# Exploring a minibinder's interface with an ARF/SAR protein

The target, an ARF/SAR superfamily protein from Didymosphaeriaceae: MGGYISKFSALIWSKKEIRILILGLDNAGKTTLLYRLKIGEVVTTIPTIGFNVESVTYKNLNFNVWDLGGQTSIRPYWRCYYANTAAVIFVIDSTDIDRLSTASEELSAMLNEEELRDAALLVFANKQDQPGAKGAGEISEALRLGELKDRNWSIVACSAVDGRGVDEGMDWLVQTVNSEN

The starting minibinder, 66 residues long: SEERRRRLLRQEAFDRREAQEAYDEFVRLADEADGSGESQRRADAAFRDFRRAQARLLRVQRLLAQ

The predicted pose of the binder on its target:
Amino acid sequence: MGGYISKFSALIWSKKEIRILILGLDNAGKTTLLYRLKIGEVVTTIPTIGFNVESVTYKNLNFNVWDLGGQTSIRPYWRCYYANTAAVIFVIDSTDIDRLSTASEELSAMLNEEELRDAALLVFANKQDQPGAKGAGEISEALRLGELKDRNWSIVACSAVDGRGVDEGMDWLVQTVNSEN
Amino acid sequence: SEERRRRLLRQEAFDRREAQEAYDEFVRLADEADGSGESQRRADAAFRDFRRAQARLLRVQRLLAQ
């Protein structure tokens, strides 16, 4: 059970800032996931409207969370949050089939950003606790993850509400980021 | 102390409102930018103002976490 801080211990030994982005469309469960990780005290900085950024900092770990989509006029400014990003956690509402193509487009645009070329990608197919949730395989196909080249990626079916799958995804993320340092 | 914590909570509320207002102004100017140097400089400055306001908020939030 405990906090996920012990899972990140190997990364904390480095004095290098470790930045992790948690992204996805609104209502994908990003904030619930952040709270479940129990990394430091999570404090909402700006209420969710447009460019919502929630941050958690613990020692050299930095987690930033915001909604993708919304106004295109501010997207060029997102780049200041991408620099030195070790990993992206992309959260999908597995029950929100109508917006899967939108999520795919947002993910593709983000992965084309130069500052994110070396970042590992963890996709959480979230909300598996709800009826109608699509499985990781179906989500992977919709997002065309199999077409990614030269990127460490994984997809895990999960529920941020009840915790299933979260440990598996985070273990992969820590191992992957640690091997790249 | 309880008094220090109450002061920090009031400061956090103020910093949160300031960050929200700076964000709203940044979005407005970014939406109005037409690619001209002047409109872009205004949007860039508003973004910097927002980032400063956000940093103040995060600093208070860290103090509350101690």

The binder laid two helices across a site that included a target loop carrying Ile49, Gly50 and Phe51, and a helical patch formed by target Ser73, Ile74, Tyr77, Cys80 and Tyr81. All structures and binding effects described here were computed, not measured. Each trial mutated the baseline, meaning the best binder up to that point.

## The helical patch around target Tyr77

Trial 1 made Gln54Glu in binder helix 2, where glutamine hydrogen-bonded to target Tyr81. Predicted affinity improved, and the mutation was kept. Glutamate preserved the bond, perhaps as a stronger acceptor for the tyrosine hydroxyl. The binder also shifted, bringing its Phe50 against target Ile49 and its Arg51 against Tyr81, so the benefit may not have been purely local.

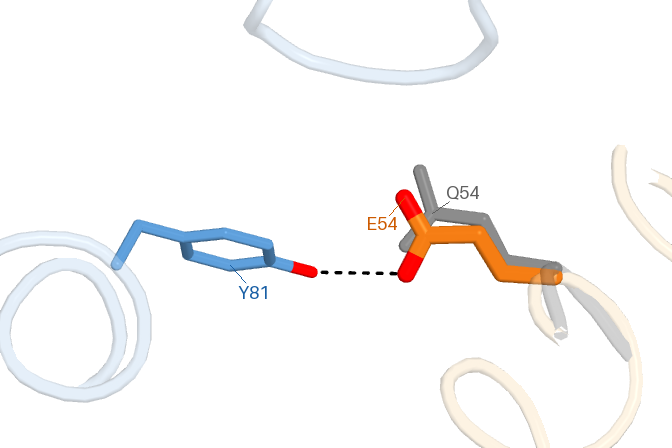
Gln54Glu beside target Tyr81, with the old binder laid onto the new pose, the old side chain gray, the new one orange and the target blue. Only one of the repeated predictions is pictured each time, with dashes for its possible hydrogen bonds; the description keeps to bonds found in a majority of the models.

Trial 2 introduced Phe26Tyr in helix 1, whose ring rested on target Ile74 and Tyr77. With it, the binder likely ranked far below the baseline. No reliable pose emerged, possibly because the added hydroxyl found neither room nor a partner on this nonpolar surface.

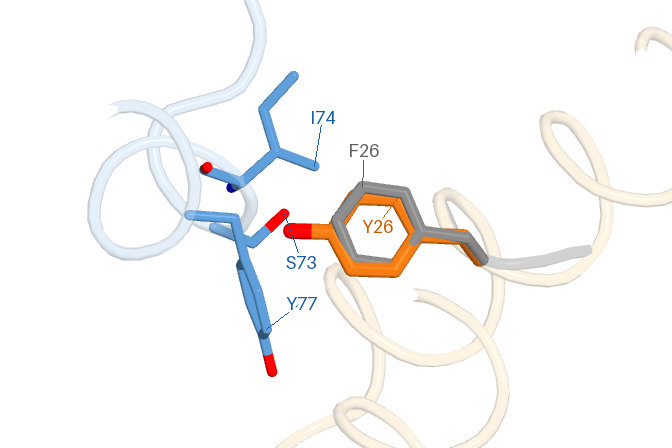
Phe26Tyr laid onto the earlier pose, with target Ser73, Ile74 and Tyr77.

Trial 3, Phe47Val, replaced a helix 2 ring that lay against target Tyr77, Cys80 and Tyr81. This was probably a much worse binder. It could not be placed with confidence, and valine was presumably too short to cover the same surface.

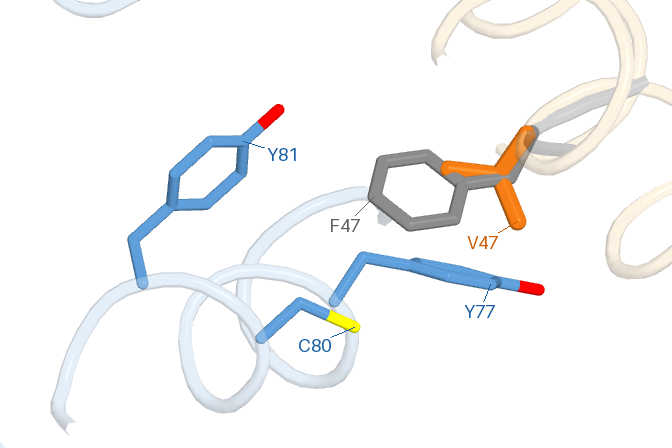
Phe47Val laid onto the earlier pose, with target Tyr77, Cys80 and Tyr81.

Trial 4 combined Gln20Glu + Phe26Val + Asp31Thr in helix 1. Gln20 had touched target Ile49, Phe26 had covered Ile74 and Tyr77, and Asp31 had hydrogen-bonded to Ser73. Modelled affinity worsened. Threonine kept the bond, but glutamate only grazed target Pro47, and valine reached Tyr77 without Ile74. Thinner nonpolar packing was a plausible cause, although no mutation was isolated.

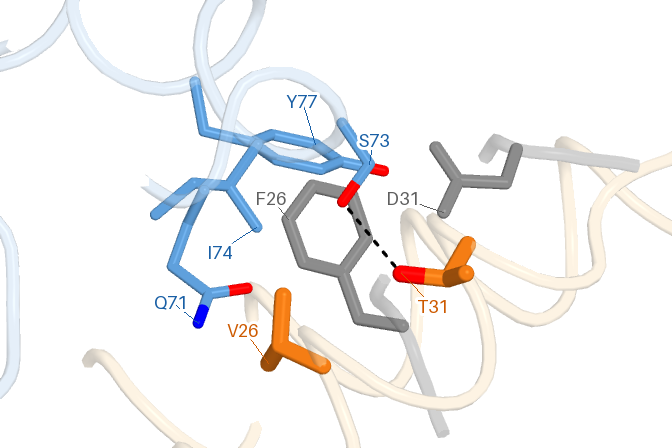
Phe26Val and Asp31Thr with target Gln71, Ser73, Ile74 and Tyr77.

Trial 5, Ala43Met + Phe47Ile, changed a helix 2 alanine that brushed target Tyr77, along with the nearby ring spanning Tyr77, Cys80 and Tyr81. The pair likely put the binder far below the baseline. There was no dependable pose to inspect; losing the ring, crowding by methionine, or both could have been responsible.

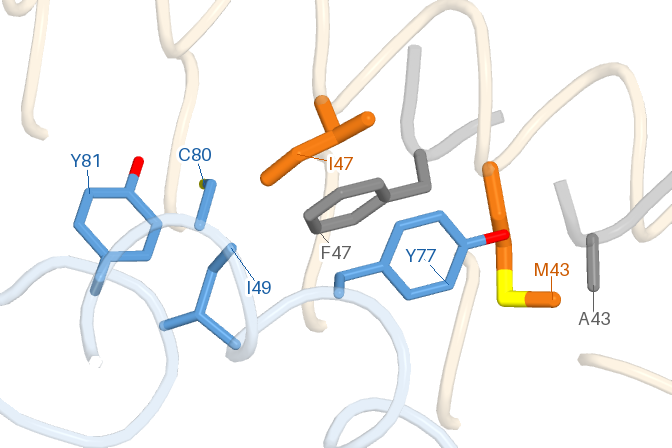
Ala43Met and Phe47Ile with target Ile49, Tyr77, Cys80 and Tyr81.

Trial 6 tested Phe26Lys + Ala43Glu, where the phenylalanine had contacted target Ile74 and Tyr77 and the alanine had skimmed Tyr77. The prediction was a much poorer binder, with no trustworthy placement. Burying charges means stripping away their water, a cost this patch probably could not repay.

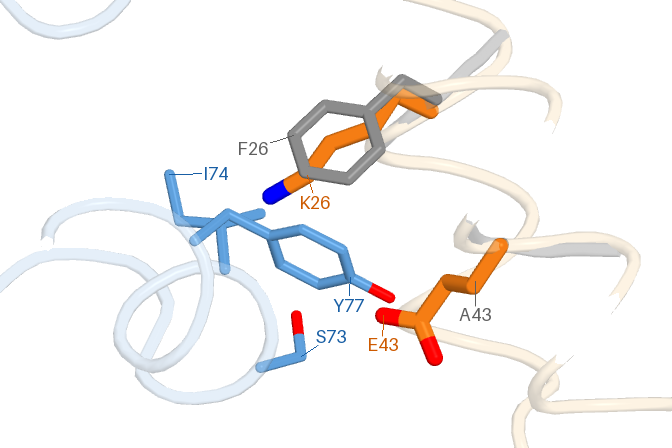
Phe26Lys and Ala43Glu laid onto the earlier pose, with target Ser73, Ile74 and Tyr77.

Trial 7 made Gln40Glu + Asp44Ser + Phe47Ile in helix 2. Gln40 and Asp44 had hydrogen-bonded to target Tyr77, against which Phe47 also rested. Computed affinity fell sharply. Glutamate retained its bond, serine scarcely reached the tyrosine, and isoleucine touched the same residues as the ring had. The missing bond may have mattered, and a branched side chain may have fitted less closely than a flat one.

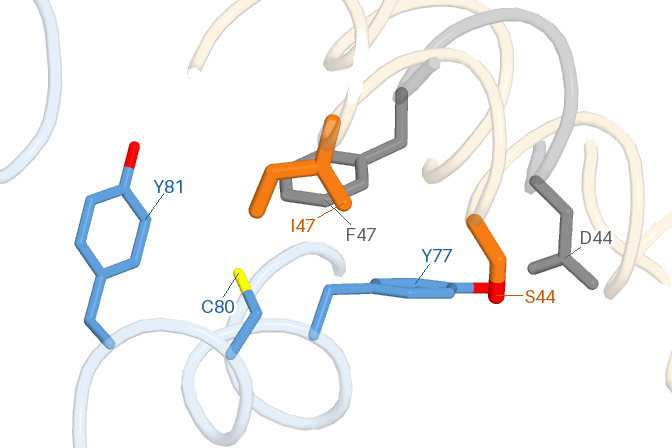
Asp44Ser and Phe47Ile with target Tyr77, Cys80 and Tyr81.

## Binder helix 1, from target Phe51 to Ser73

Trial 8 introduced Tyr23Phe + Asp31Asn. The tyrosine had lain on target Ile49 and Gly50, while the aspartate had hydrogen-bonded to Ser73. With these mutations, the binder likely ranked above the baseline, and both were carried forward. Phe23 now met target Gly50 and Phe51, and binder Phe26 and Phe47 also reached Phe51. Asn31 kept the Ser73 bond and added contact with target Gln71. Removing the hydroxyl may have let an aromatic cluster close, though either mutation could have contributed.

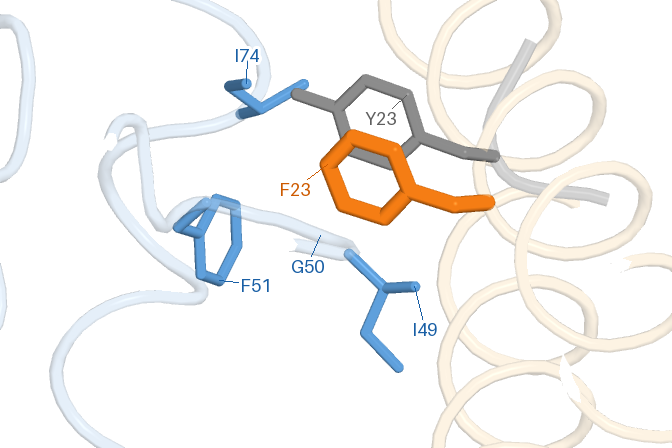
Tyr23Phe with target Ile49, Gly50, Phe51 and Ile74.

Trial 9, Val27Pro + Leu57Val, altered a helix 1 valine that grazed target Ile74 and a helix 2 leucine that leaned on Ile49. This probably made a far weaker binder. Proline only brushed target Gln71 and Ile74, Val57 had no lasting partner, and binder Ala30 and Phe50 lost packing. Proline lacks the backbone hydrogen that helices use, so distortion may have compounded valine's shorter reach.

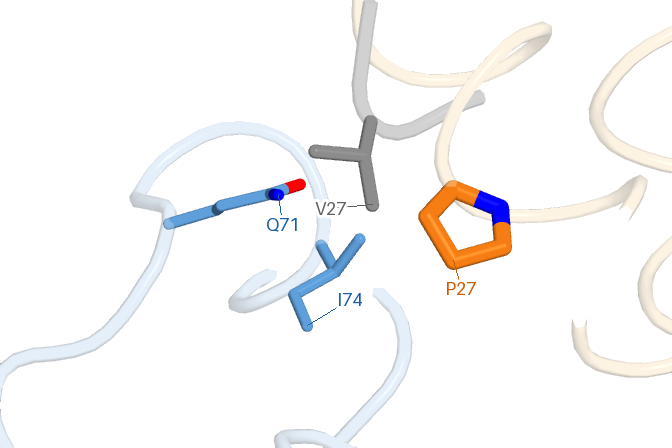
Val27Pro with target Gln71 and Ile74.

Trial 10 made Ala30Gly, removing a methyl group that sat against target Ser73. Expected affinity dropped steeply. Glycine hardly touched Ser73 or Ile74, and binder Phe26 and Phe47 parted from target Phe51. The methyl probably both filled space and steadied helix 1, since glycine makes a backbone more flexible.

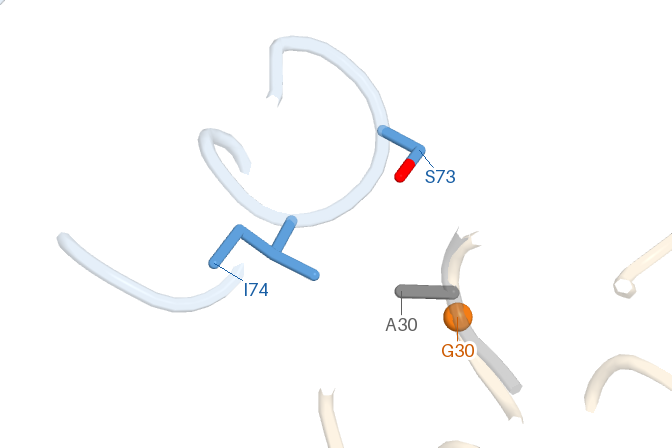
Ala30Gly with target Ser73 and Ile74.

## Across the target's loop and tyrosines

Trial 11 tested Gln40Thr + Phe47Asp. Gln40 had hydrogen-bonded to target Tyr77, and Phe47 had bridged target Phe51, Tyr77, Cys80 and Tyr81. The variant likely ranked well below the baseline and had no convincing pose. A small, charged carboxylate seemed poorly suited to these largely aromatic surroundings, and threonine may have been too short to keep the bond.

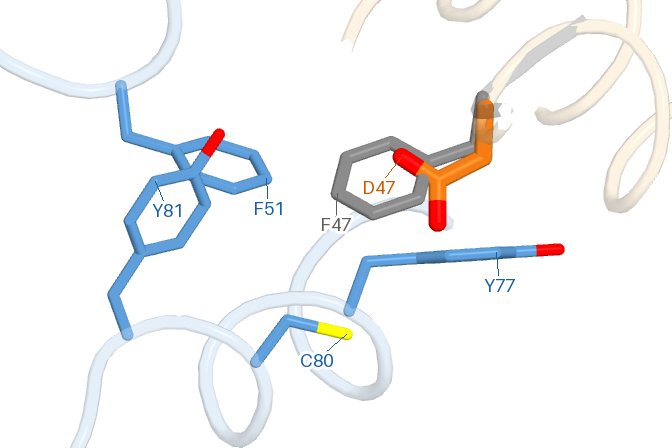
Phe47Asp laid onto the earlier pose, with target Phe51, Tyr77, Cys80 and Tyr81.

Trial 12 made Arg16Lys + Gln20Met in helix 1. Arginine had rested on target Pro47 and hydrogen-bonded to its backbone, while glutamine had skimmed Thr48 and Ile49. The result was probably a much worse binder. Neither replacement held a steady contact, and the pose moved, separating binder Phe26 and Phe47 from target Phe51. Lysine kept the charge but perhaps lacked arginine's reach and bonding geometry.

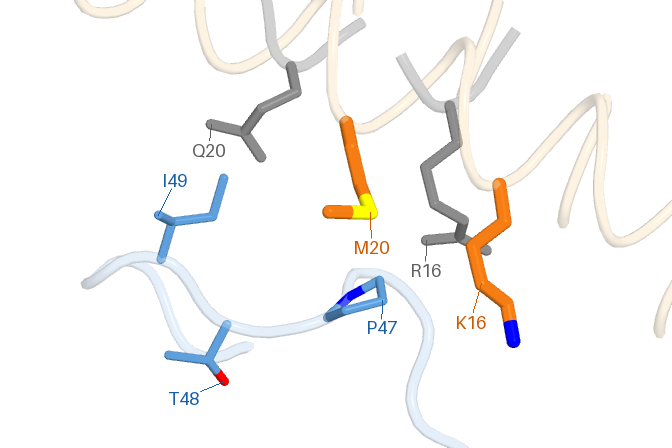
Arg16Lys and Gln20Met with target Pro47, Thr48 and Ile49.

Trial 13 combined Arg16Asn + Asp44Asn + Glu54Asp, at positions hydrogen-bonded to the target's Pro47 backbone, Tyr77 and Tyr81, respectively. Predicted affinity worsened greatly. With the pose uncertain, contacts offered no explanation, though the shorter side chains at 16 and 54 might have missed their partners.

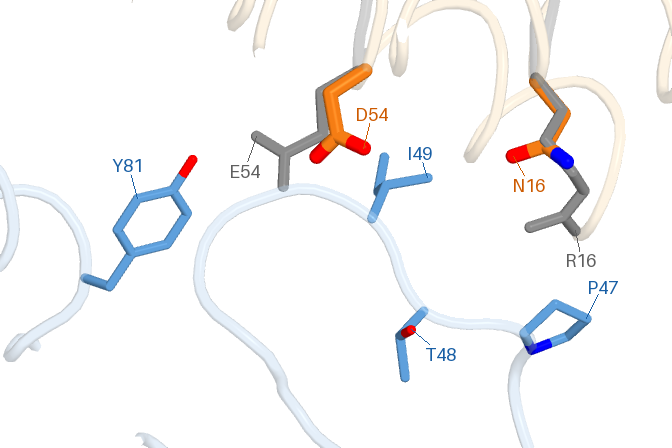
Arg16Asn and Glu54Asp laid onto the earlier pose, with target Pro47, Thr48, Ile49 and Tyr81.

Trial 14 introduced Phe23Val + Phe50Ser. The first ring had covered target Gly50 and Phe51, the second Ile49 and Gly50. The binder likely fell far behind the baseline. It shifted, with Val23 moving onto target Pro47, Thr48 and Ile49, and Ser50 finding no stable contact. Binder Phe26 also left target Phe51, suggesting that the aromatic cluster had loosened.

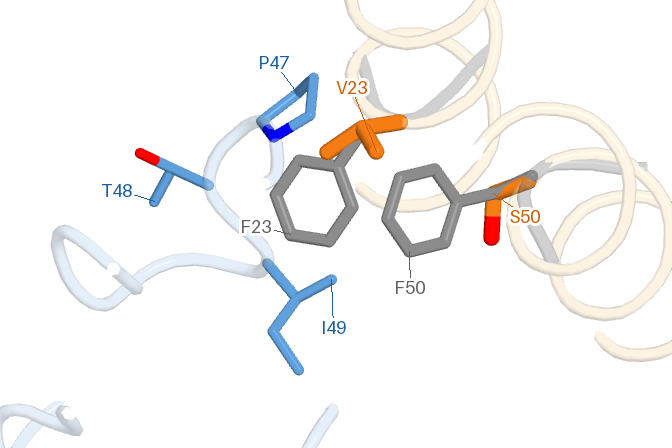
Phe23Val and Phe50Ser with target Pro47, Thr48 and Ile49, the old binder laid onto the new pose.

## The outer stretches of the binder's helices

Trial 15 made Phe50Ala + Arg52Ala + Gln61Met in helix 2. Phe50 had lain against target Ile49 and Gly50, Arg52 had no regular partner, and Gln61 had just reached target Ile46. This was probably a better binder, and it became the baseline. Neither alanine held a contact, but in a shifted pose Met61 lay along the target strand at Val53, Glu54 and Ser55. Binder Arg16 exchanged target Pro47 for a hydrogen bond to the Val53 backbone and a salt bridge with target Glu54, while binder Arg51 bonded to the target's Cys80 backbone. Removing the ring may have allowed the move and flexible, nonpolar methionine may have supported it, but their effects were not separated.

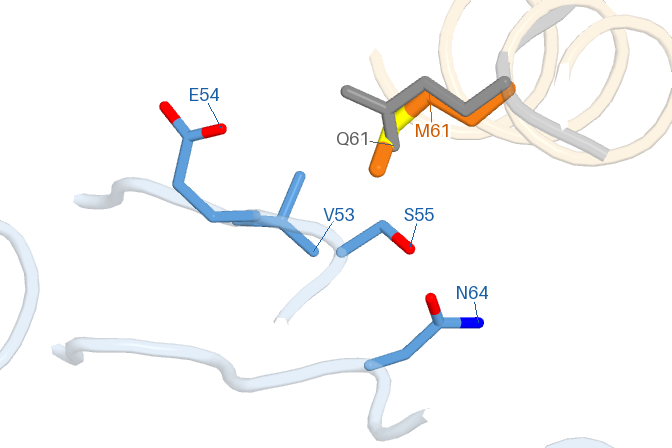
Gln61Met with target Val53, Glu54, Ser55 and Asn64, the old binder laid onto the new pose.

Trial 16, Arg16Met, replaced the arginine that engaged the target's Val53 backbone and Glu54. Modelled affinity declined sharply. Methionine merely grazed target Ile49, binder Leu58 lost target Val53 and Trp66, and binder Met61 lost Val53. Arginine's polar bonds had probably helped hold this end of the binder against the strand.

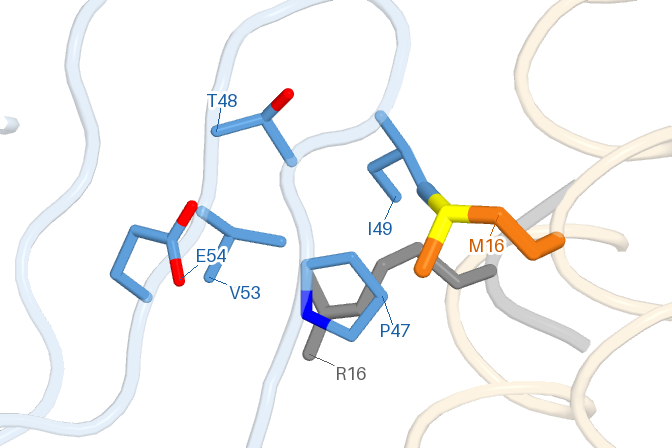
Arg16Met with target Pro47, Thr48, Ile49, Val53 and Glu54.

## The whole interface

The best design came from trial 15 and carried Tyr23Phe + Asp31Asn + Phe50Ala + Arg52Ala + Gln54Glu + Gln61Met. It was predicted to bind far better than the starting design, with a confidently modelled interface.

Its sequence: SEERRRRLLRQEAFDRREAQEAFDEFVRLANEADGSGESQRRADAAFRDARAAEARLLRVMRLLAQ

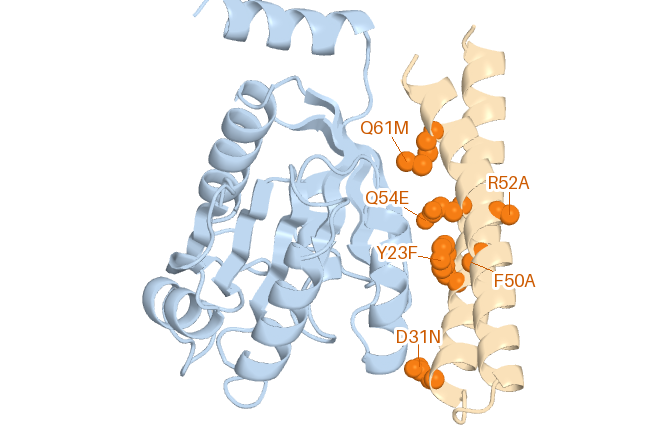
The final complex, with the target pale blue, the binder pale orange and side chains that differ from the start as orange spheres.

The predictions favored phenylalanines at binder positions 23, 26 and 47, gathered around target Phe51, with the latter two also covering the helical patch. Around this core they favored hydrogen-bonding side chains: Asn31 for target Gln71 and Ser73, Gln40 and Asp44 for target Tyr77, Arg51 for the target's Cys80 backbone, and binder Glu54 for target Trp66 and Tyr81. At the strand, the preferred design paired Arg16 with nonpolar Leu58 and Met61, and it needed no ring at position 50.

They disfavored a hydroxyl on the ring at 26, smaller or charged residues at 26 and 47, glycine or proline within helix 1, and replacing Arg16. Shortening the polar side chains that reached the target's tyrosines also looked unfavorable, although this lesson, like several others, rested on combined mutations.